# Interface variants of an antibody Fv against a Terapinvirus tail assembly chaperone

The starting design is an antibody Fv modelled against two helical stretches of the Terapinvirus tail assembly chaperone and the segment linking them. All structures and binding effects described here are inferred by computation, not observed experimentally.

Target sequence: MFGPPHYNVPAPEPTEAEEIAAEELADQANKLRLELNLPESYLPVLEDLLCTWEPEDIDYEKVEAMAALHGVR

Starting design: VH: EVQLVQSGAEVKKPGSSVKVSCKASGYTFDKASIHWVRQAPGQGLEWIGEIYPKNGKTKYNQKFKDRATLTVDKSTSTAYMELSSLRSEDTAVYYCARSGPGPDQGGFDVWGQGTLVTVSS VL: DIQMTQSPSSVSASVGDRVTITCKASQSIGRYLAWYQQKPGKSPKLLIYKTGNLQSGVPSRFSDSGSGTDFTLTISSLQPEDFATYFCQQDLVTPYTFGGGTKVEIK

Backbone model:
């Protein structure tokens, strides 16, 4: 009896802790977006910055420099 | 006094791995990213990656993505960099450094003393 | 990746001279540039961050200017302790790239 192939193993599901952390990051990004009065198109830039920066170290100047570099409006 | 203290020098063979430690003291470890930078003899500085201890998130220089692994142990306030599949061109001083905390944060304001990693056959 | 081009690669100067080092980014980085000093066998030391922000304990003879792609570091009156290698770094977008360095040597 040959065993099932293992080459098609699906990617692991995120843990509950990983799902909660992702929701917290997204909420934090939306909160910062609203504080800076920015459109929703900025959320990916804010989420990226918030991975490794505290919110108080992310000001409008930094967000706009990142957005300009990445062509976000 | 804020300090980053690194593990001692290492001599490695090609194809092996090295793990360098960086113990932080004098500040809240969770509040600032730890960066890893290397400098080959007589050469400039090359950023490897960063880890944010609060959430464990990492960003890597794409050059090192498949070989470098950054981790933290929050209970000992220690960051680690592991580099695998070592080659002779990986011979360098490896530094850990902290992002400056606070409202005017920028640049790497505290550096470890450096760890020489020599890769030779 | 953003390339950081630093010039000159070395400069020979006397105590009291004004020294200017330039750094050019391949794309706009706003003001997100830092300057470091490194002496032989030592770790880099942060001098200036986010263009215009002098790190605590750094003498006022160090200053910088620039925005976008073109930046300068100026030492207004070179002192004996300033003979070192200087690096710029962009810290806006990963990978955080460094300039190639400028060695300041005694004439």
């Amino acid at each position: 009896m040959f065993g099932p192939p293992h080459y098609n193993v699906p990617a692991p599901e995120p843990t509950e802790a990983e799902e909660i952390a992702a929701e917290e990051l997204a909420d934090q990004a939306n909160k910062l977006r609203l504080e800076l009065n920015l459109p929703e198109s900025y959320l990916p830039v804010l989420e990226d910055l918030l991975c490794t920066w505290e919110p108080e170290d992310i000001d409008y100047e930094k967000v706009e420099a990142m957005a300009a570099l990445h062509g976000v409006r | 006094e804020v300090q980053l203290v690194q593990s001692g020098a290492e001599v490695k063979k090609p194809g092996s791995s090295v793990k360098v430690s960086c113990k932080a003291s004098g500040y809240t470890f969770d509040k600032a990213s730890i960066h890893w930078v290397r400098q080959a003899p007589g050469q400039g500085l090359e950023w490897i990656g960063e880890i944010y201890p609060k959430n464990g998130k990492t960003k890597y220089n794409q050059k090192f993505k498949d070989r470098a692994t950054l981790t933290v142990d929050k209970s000992t306030s220690t960051a680690y960099m592991e580099l695998s599949s070592l080659r002779s061109e990986d011979t360098a001083v490896y530094y850990c450094a902290r992002s400056g905390p606070g409202p005017d944060q920028g640049g790497f304001d505290v550096w470890g003393q450096g760890t020489l990693v020599t890769v030779s056959s | 990746d953003i390339q950081m081009t630093q010039s000159p690669s070395s400069v020979s100067a006397s105590v009291g001279d004004r020294v200017t080092i330039t750094c050019k980014a391949s794309q706009s980085i706003g003001r997100y540039l830092a300057w470091y000093q490194q002496k032989p066998g030592k770790s880099p030391k942060l001098l200036i961050y986010k263009t215009g922000n002098l790190q605590s304990g750094v003498p006022s003879r160090f200053s910088d200017s620039g925005s976008g792609t073109d930046f300068t570091l100026t030492i207004s009156s070179l002192q004996p302790e300033d003979f070192a290698t200087y690096f710029c770094q962009q810290d806006l977008v990963t990978p955080y790239t460094f300039g190639g360095g400028t060695k300041v040597e005694i004439k």

Numbering is sequential along each chain, and residues without a chain label belong to the target. Heavy-chain CDR-H2 covers Asp48, Cys51, Thr52 and Glu54, while CDR-H3 meets Trp53 and Asp57. Light-chain Lys50 and Arg31 form salt bridges with the target's Asp59 and Glu61, respectively, and CDR-L1 and CDR-L3 follow the helix onward to Leu69. Each round modifies the best design so far, called the template.

## Round 1

The predicted binding call for heavy-chain Y52K with light-chain L92K is a large loss. In the template, the tyrosine contacts Thr52 and hydrogen-bonds to Glu54, while the leucine lies against Ala65 and Met66. The variant cannot be placed reliably. A charge on that nonpolar helix face is plausibly costly, but neither change is isolated.

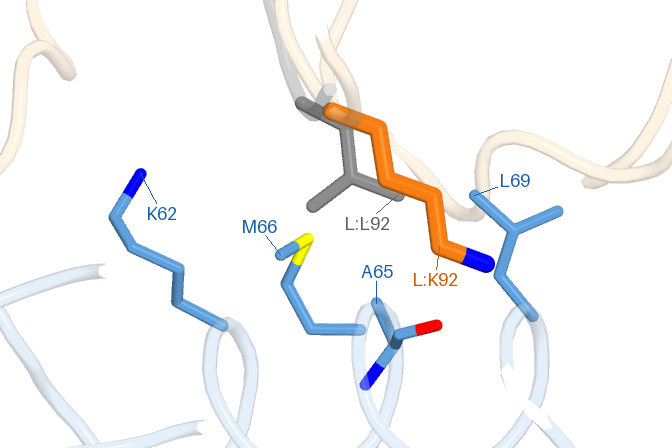
Light-chain L92K overlaid on the template pose, with the old side chain gray, the new one orange, and target Lys62, Ala65, Met66 and Leu69 blue. Here and below, any dashes link polar atoms that lie close in one sampled model; the text counts only contacts that most of the models share.

## Round 2

Per the model, binding after light-chain Y32P moves sharply downward. The tyrosine rests on Glu61, Lys62 and Ala65, hydrogen-bonding to Asp59 and the Lys62 backbone. Proline yields no dependable pose, probably because it removes the aromatic surface and may distort CDR-L1.

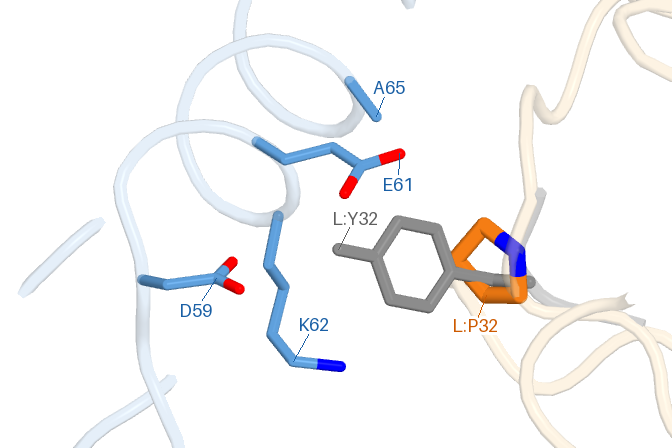
Light-chain Y32P overlaid on the template pose beside target Asp59, Glu61, Lys62 and Ala65.

## Round 3

Introduced together, heavy-chain N55I and light-chain Y32E give a predicted affinity that is severely compromised. They replace an asparagine bonded to the Cys51 backbone and the ring beside Asp59 and Glu61. The new geometry is uncertain, but those acidic residues could repel glutamate.

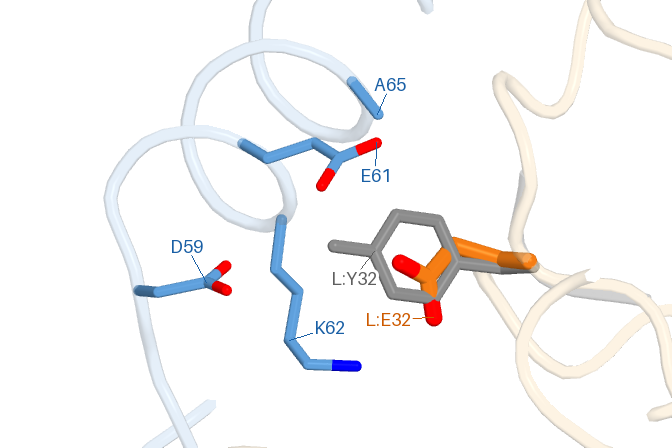
Light-chain Y32E overlaid on the template pose near target Asp59, Glu61, Lys62 and Ala65.

## Round 4

The computed call for light-chain Y32T is a large loss of binding, and no convincing pose emerges. Threonine keeps a hydroxyl but is probably too short to span Asp59 to Ala65 as tyrosine does. This position thus appears sensitive even without added charge or proline's rigidity.

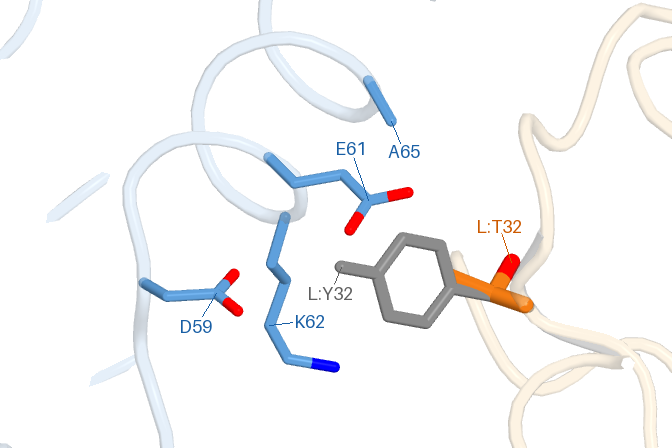
Light-chain Y32T overlaid on the template pose with target Asp59, Glu61, Lys62 and Ala65.

## Round 5

Modelled binding after light-chain L92Y moves downward. Leucine fits against Ala65 and Met66, whereas the tyrosine variant has no well-defined placement. A longer, rigid side chain with a polar tip may suit this patch poorly.

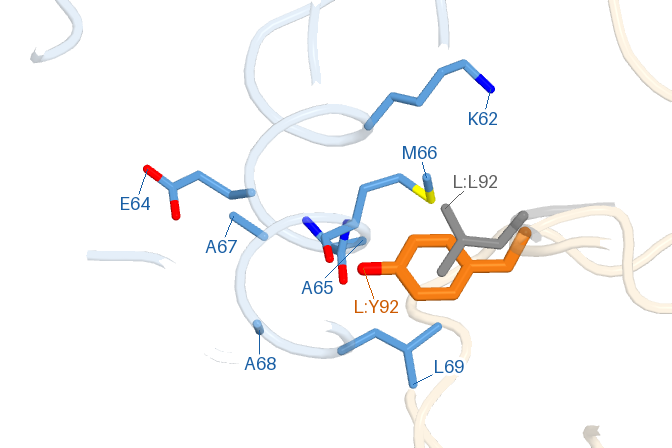
Light-chain L92Y overlaid on the template pose, with target residues including Lys62, Ala65, Met66 and Leu69.

## Round 6

Heavy-chain D30K and Y52N give an expected affinity that is conserved. Neither residue at heavy-chain position 30 makes steady contact. The new asparagine trades tyrosine's packing and Glu54 hydrogen bond for a bond to the Thr52 backbone. The pose shifts, and heavy-chain Lys54 switches its salt bridge from Glu54 to Asp57, perhaps compensating. The template stays unchanged.

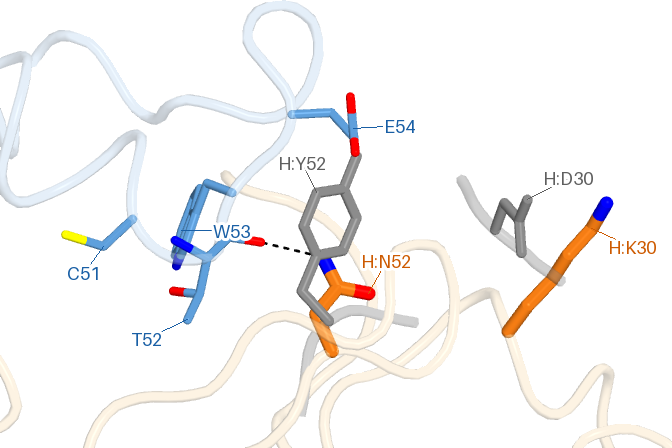
Heavy-chain Y52N and D30K with target Cys51, Thr52, Trp53 and Glu54.

## Round 7

For heavy-chain Y52Q, the binding prediction is essentially no change. Glutamine contacts Thr52 and Trp53, giving up tyrosine's hold on Glu54. Neighbouring CDR-H2 contacts also disappear, but CDR-H3 gains packing and a backbone hydrogen bond at Asp57. The exchange seems even and is not carried forward.

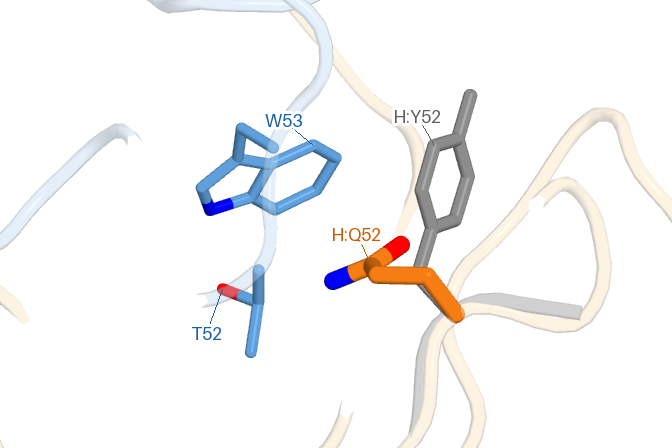
Heavy-chain Y52Q near target Thr52 and Trp53, with the old binder overlaid on the new pose.

## Round 8

After light-chain L92H and Y96G, computed binding falls far below the template's, leaving the pose unresolved. Histidine is more polar than the leucine covering Ala65 and Met66. The replaced tyrosine only grazes Trp53, though glycine might loosen CDR-L3. Either change could be responsible.

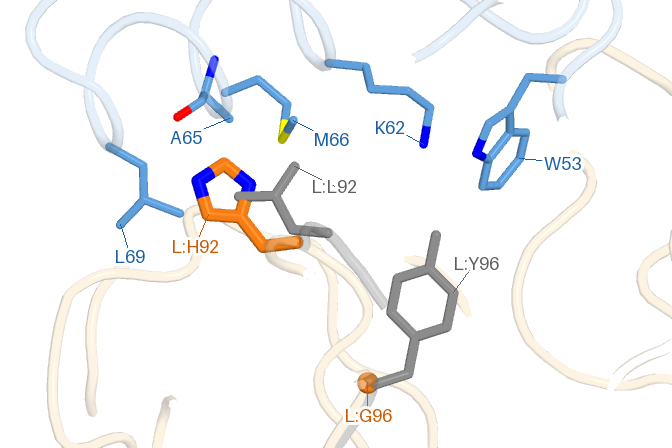
Light-chain L92H and Y96G overlaid on the template pose near target Trp53, Lys62, Ala65, Met66 and Leu69.

## Round 9

Heavy-chain K31R with light-chain Y32E gives a greatly reduced predicted affinity and no trustworthy pose. The original lysine has no stable target contact, so suspicion falls mainly on exchanging the ring for a carboxylate near Asp59 and Glu61.

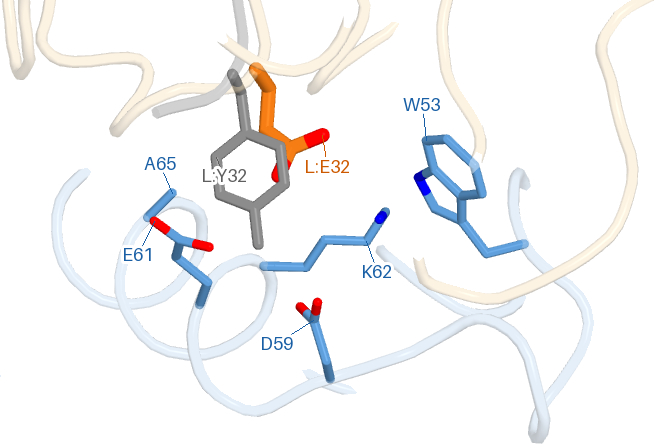
Light-chain Y32E with target Trp53, Asp59, Glu61, Lys62 and Ala65.

## Round 10

The predicted binding call for light-chain Y32F is a gain. Phenylalanine forfeits tyrosine's hydrogen bonds but stays against Glu61, Lys62 and Ala65 and now also packs against Asp59. Elsewhere, heavy-chain Gln105 loses its Trp53 contact. The ring appears to be what matters, and the hydroxyl's bonds may not repay the cost of shedding water. This variant becomes the template.

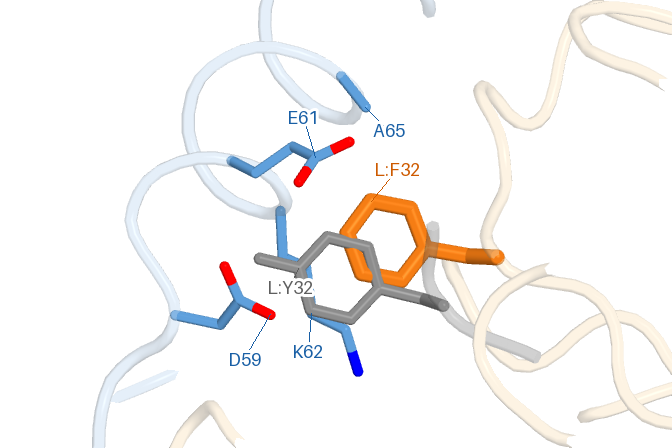
Light-chain Y32F with target Asp59, Glu61, Lys62 and Ala65.

## Round 11

Per the model, binding after heavy-chain P101M moves neither up nor down. Proline only brushes Trp53 and methionine finds no lasting partner, so little seems lost or gained. The template keeps proline.

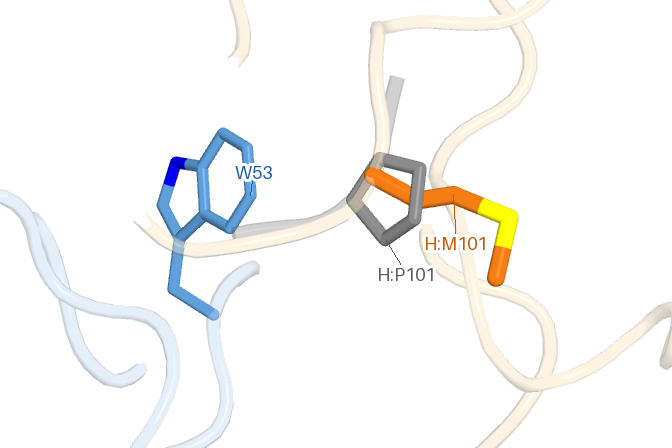
Heavy-chain P101M with target Trp53.

## Round 12

Introduced together, heavy-chain P101K and light-chain S28F give an improved computed affinity. The original residues merely skim Trp53 and Leu69, respectively. Lysine now hydrogen-bonds to the Thr52 backbone and lies along Trp53 and Asp57, while phenylalanine covers Ala65, Ala68 and Leu69. Heavy-chain Gly102 gains a backbone bond to Asp57, although light-chain Val93 leaves Met66.

A long hydrogen-bond donor plausibly suits the linking segment, and a ring the nonpolar helix face, but their contributions are not separated. Both enter the template.

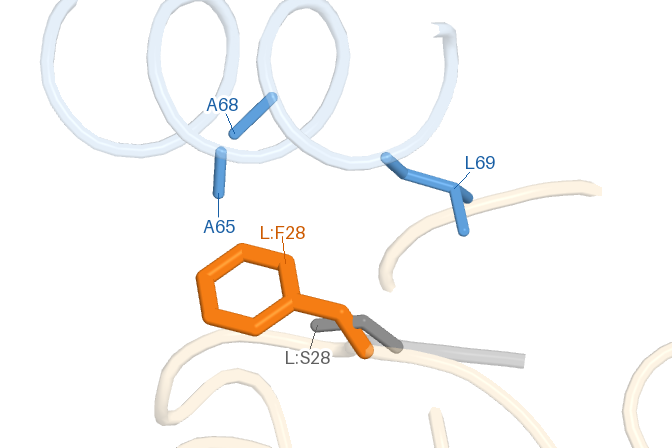
Light-chain S28F with target Ala65, Ala68 and Leu69.

## Round 13

For heavy-chain K57I with light-chain V93N, the modelled binding call is no appreciable change. Isoleucine preserves the Cys51 contact, and asparagine keeps Leu69 while adding a hydrogen bond to His70. Contacts lost elsewhere, at Asp48 and Asp57, may offset that bond. Neither change is retained.

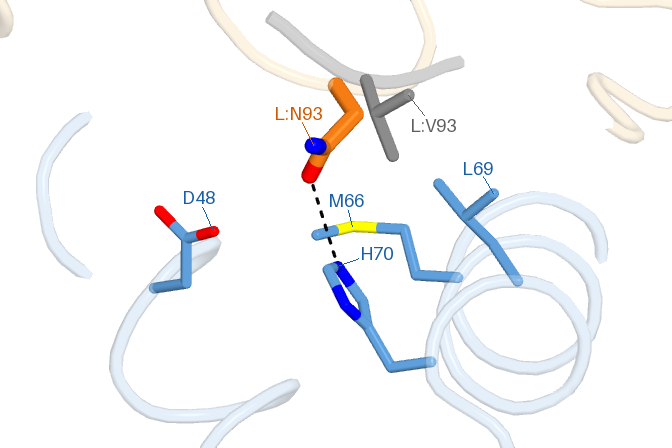
Light-chain V93N with target Asp48, Met66, Leu69 and His70.

## Round 14

Predicted binding after heavy-chain E50Q and light-chain F32S drops steeply. The template's glutamate touches Thr52 and its phenylalanine spans Asp59 to Ala65, but the variant's contacts cannot be assigned. Losing the ring is the likelier cause, given round 4, although glutamine may contribute.

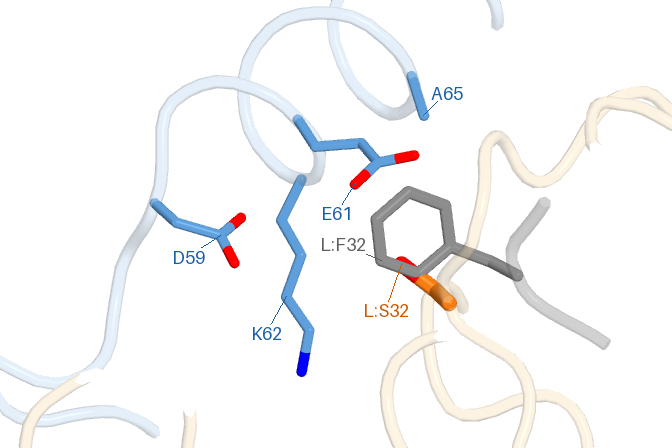
Light-chain F32S with target Asp59, Glu61, Lys62 and Ala65.

## Round 15

Heavy-chain K57Y with light-chain F28S leaves the expected affinity conserved. Tyrosine keeps lysine's Cys51 contact, adds Thr52 and hydrogen-bonds to Asp48, while several neighbouring contacts lapse. Serine surrenders the packing on Ala65 and Ala68 and scarcely reaches Leu69. Either the changes offset each other or this phenylalanine contributes little. The template stands.

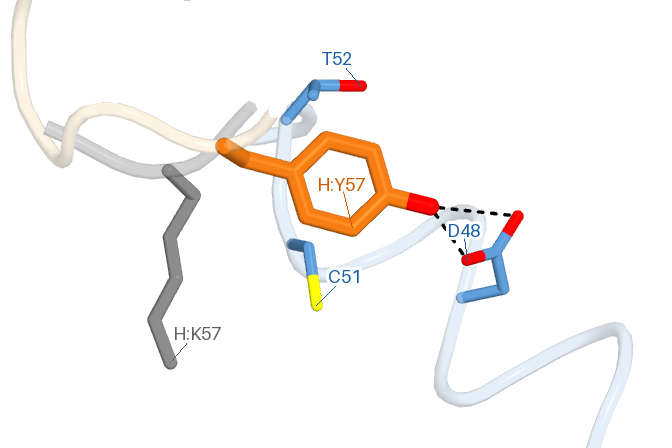
Heavy-chain K57Y with target Asp48, Cys51 and Thr52.

## Round 16

The computed call for heavy-chain Y52K with light-chain F32R is a large loss of binding. The rings contacting Thr52 and Glu54 and spanning Asp59 to Ala65 both disappear, and no credible pose remains. Positive charge apparently cannot make up for the pair, despite the acidic surroundings.

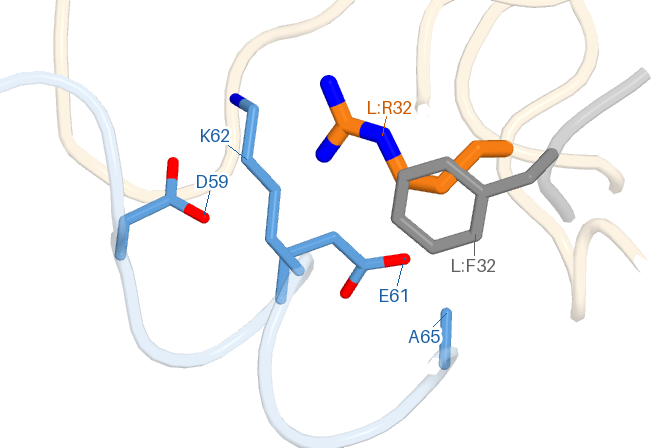
Light-chain F32R with target Asp59, Glu61, Lys62 and Ala65.

## Round 17

Modelled binding after heavy-chain N55F and light-chain L92W moves far downward. Phenylalanine lacks the amide that can bond to the Cys51 backbone, and tryptophan may crowd leucine's site among Lys62, Ala65, Met66 and Leu69. With paired changes and no secure pose, both explanations are tentative.

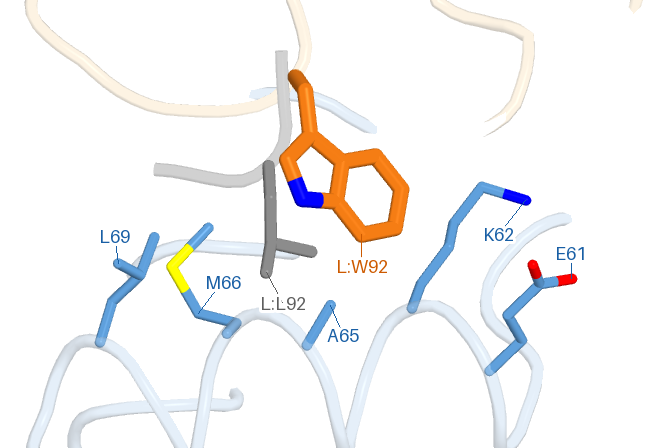
Light-chain L92W with target Glu61, Lys62, Ala65, Met66 and Leu69.

## The resulting design and the target's preferences

The best design comes from round 12 and carries heavy-chain P101K with light-chain S28F and Y32F. It is predicted to bind far better than the start, through a confidently modelled interface.

Final design: VH: EVQLVQSGAEVKKPGSSVKVSCKASGYTFDKASIHWVRQAPGQGLEWIGEIYPKNGKTKYNQKFKDRATLTVDKSTSTAYMELSSLRSEDTAVYYCARSGKGPDQGGFDVWGQGTLVTVSS VL: DIQMTQSPSSVSASVGDRVTITCKASQFIGRFLAWYQQKPGKSPKLLIYKTGNLQSGVPSRFSDSGSGTDFTLTISSLQPEDFATYFCQQDLVTPYTFGGGTKVEIK

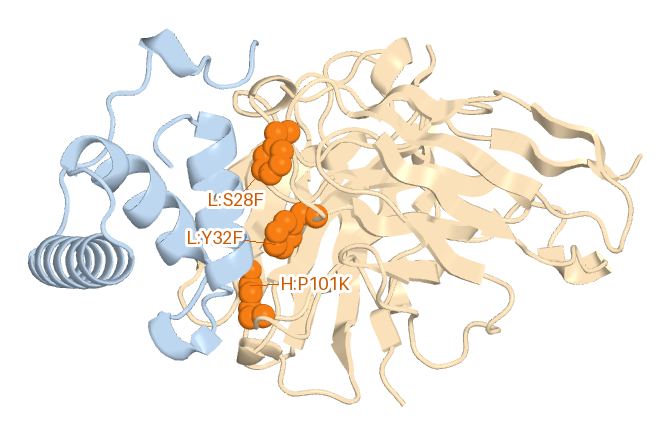
The final complex, with the target pale blue, the binder pale orange and side chains differing from the start as orange spheres.

The predictions favor nonpolar coverage of the helix from Glu61 to Leu69, centred on a ring at light-chain position 32, preferably phenylalanine, and leucine at light-chain position 92. They also favor heavy-chain Lys101 and light-chain Phe28 as a pair. Around these, heavy-chain Lys54 and Lys59 and light-chain Arg31 and Lys50 meet target carboxylates, although their importance is untested.

Heavy-chain position 52 tolerates neutral amides, and heavy-chain position 57 and light-chain position 93 appear permissive in the combinations tried. The predictions argue against nonaromatic residues at light-chain position 32 and bulkier or more polar ones at light-chain position 92, most directly for proline and threonine at the former and tyrosine at the latter, each tested alone.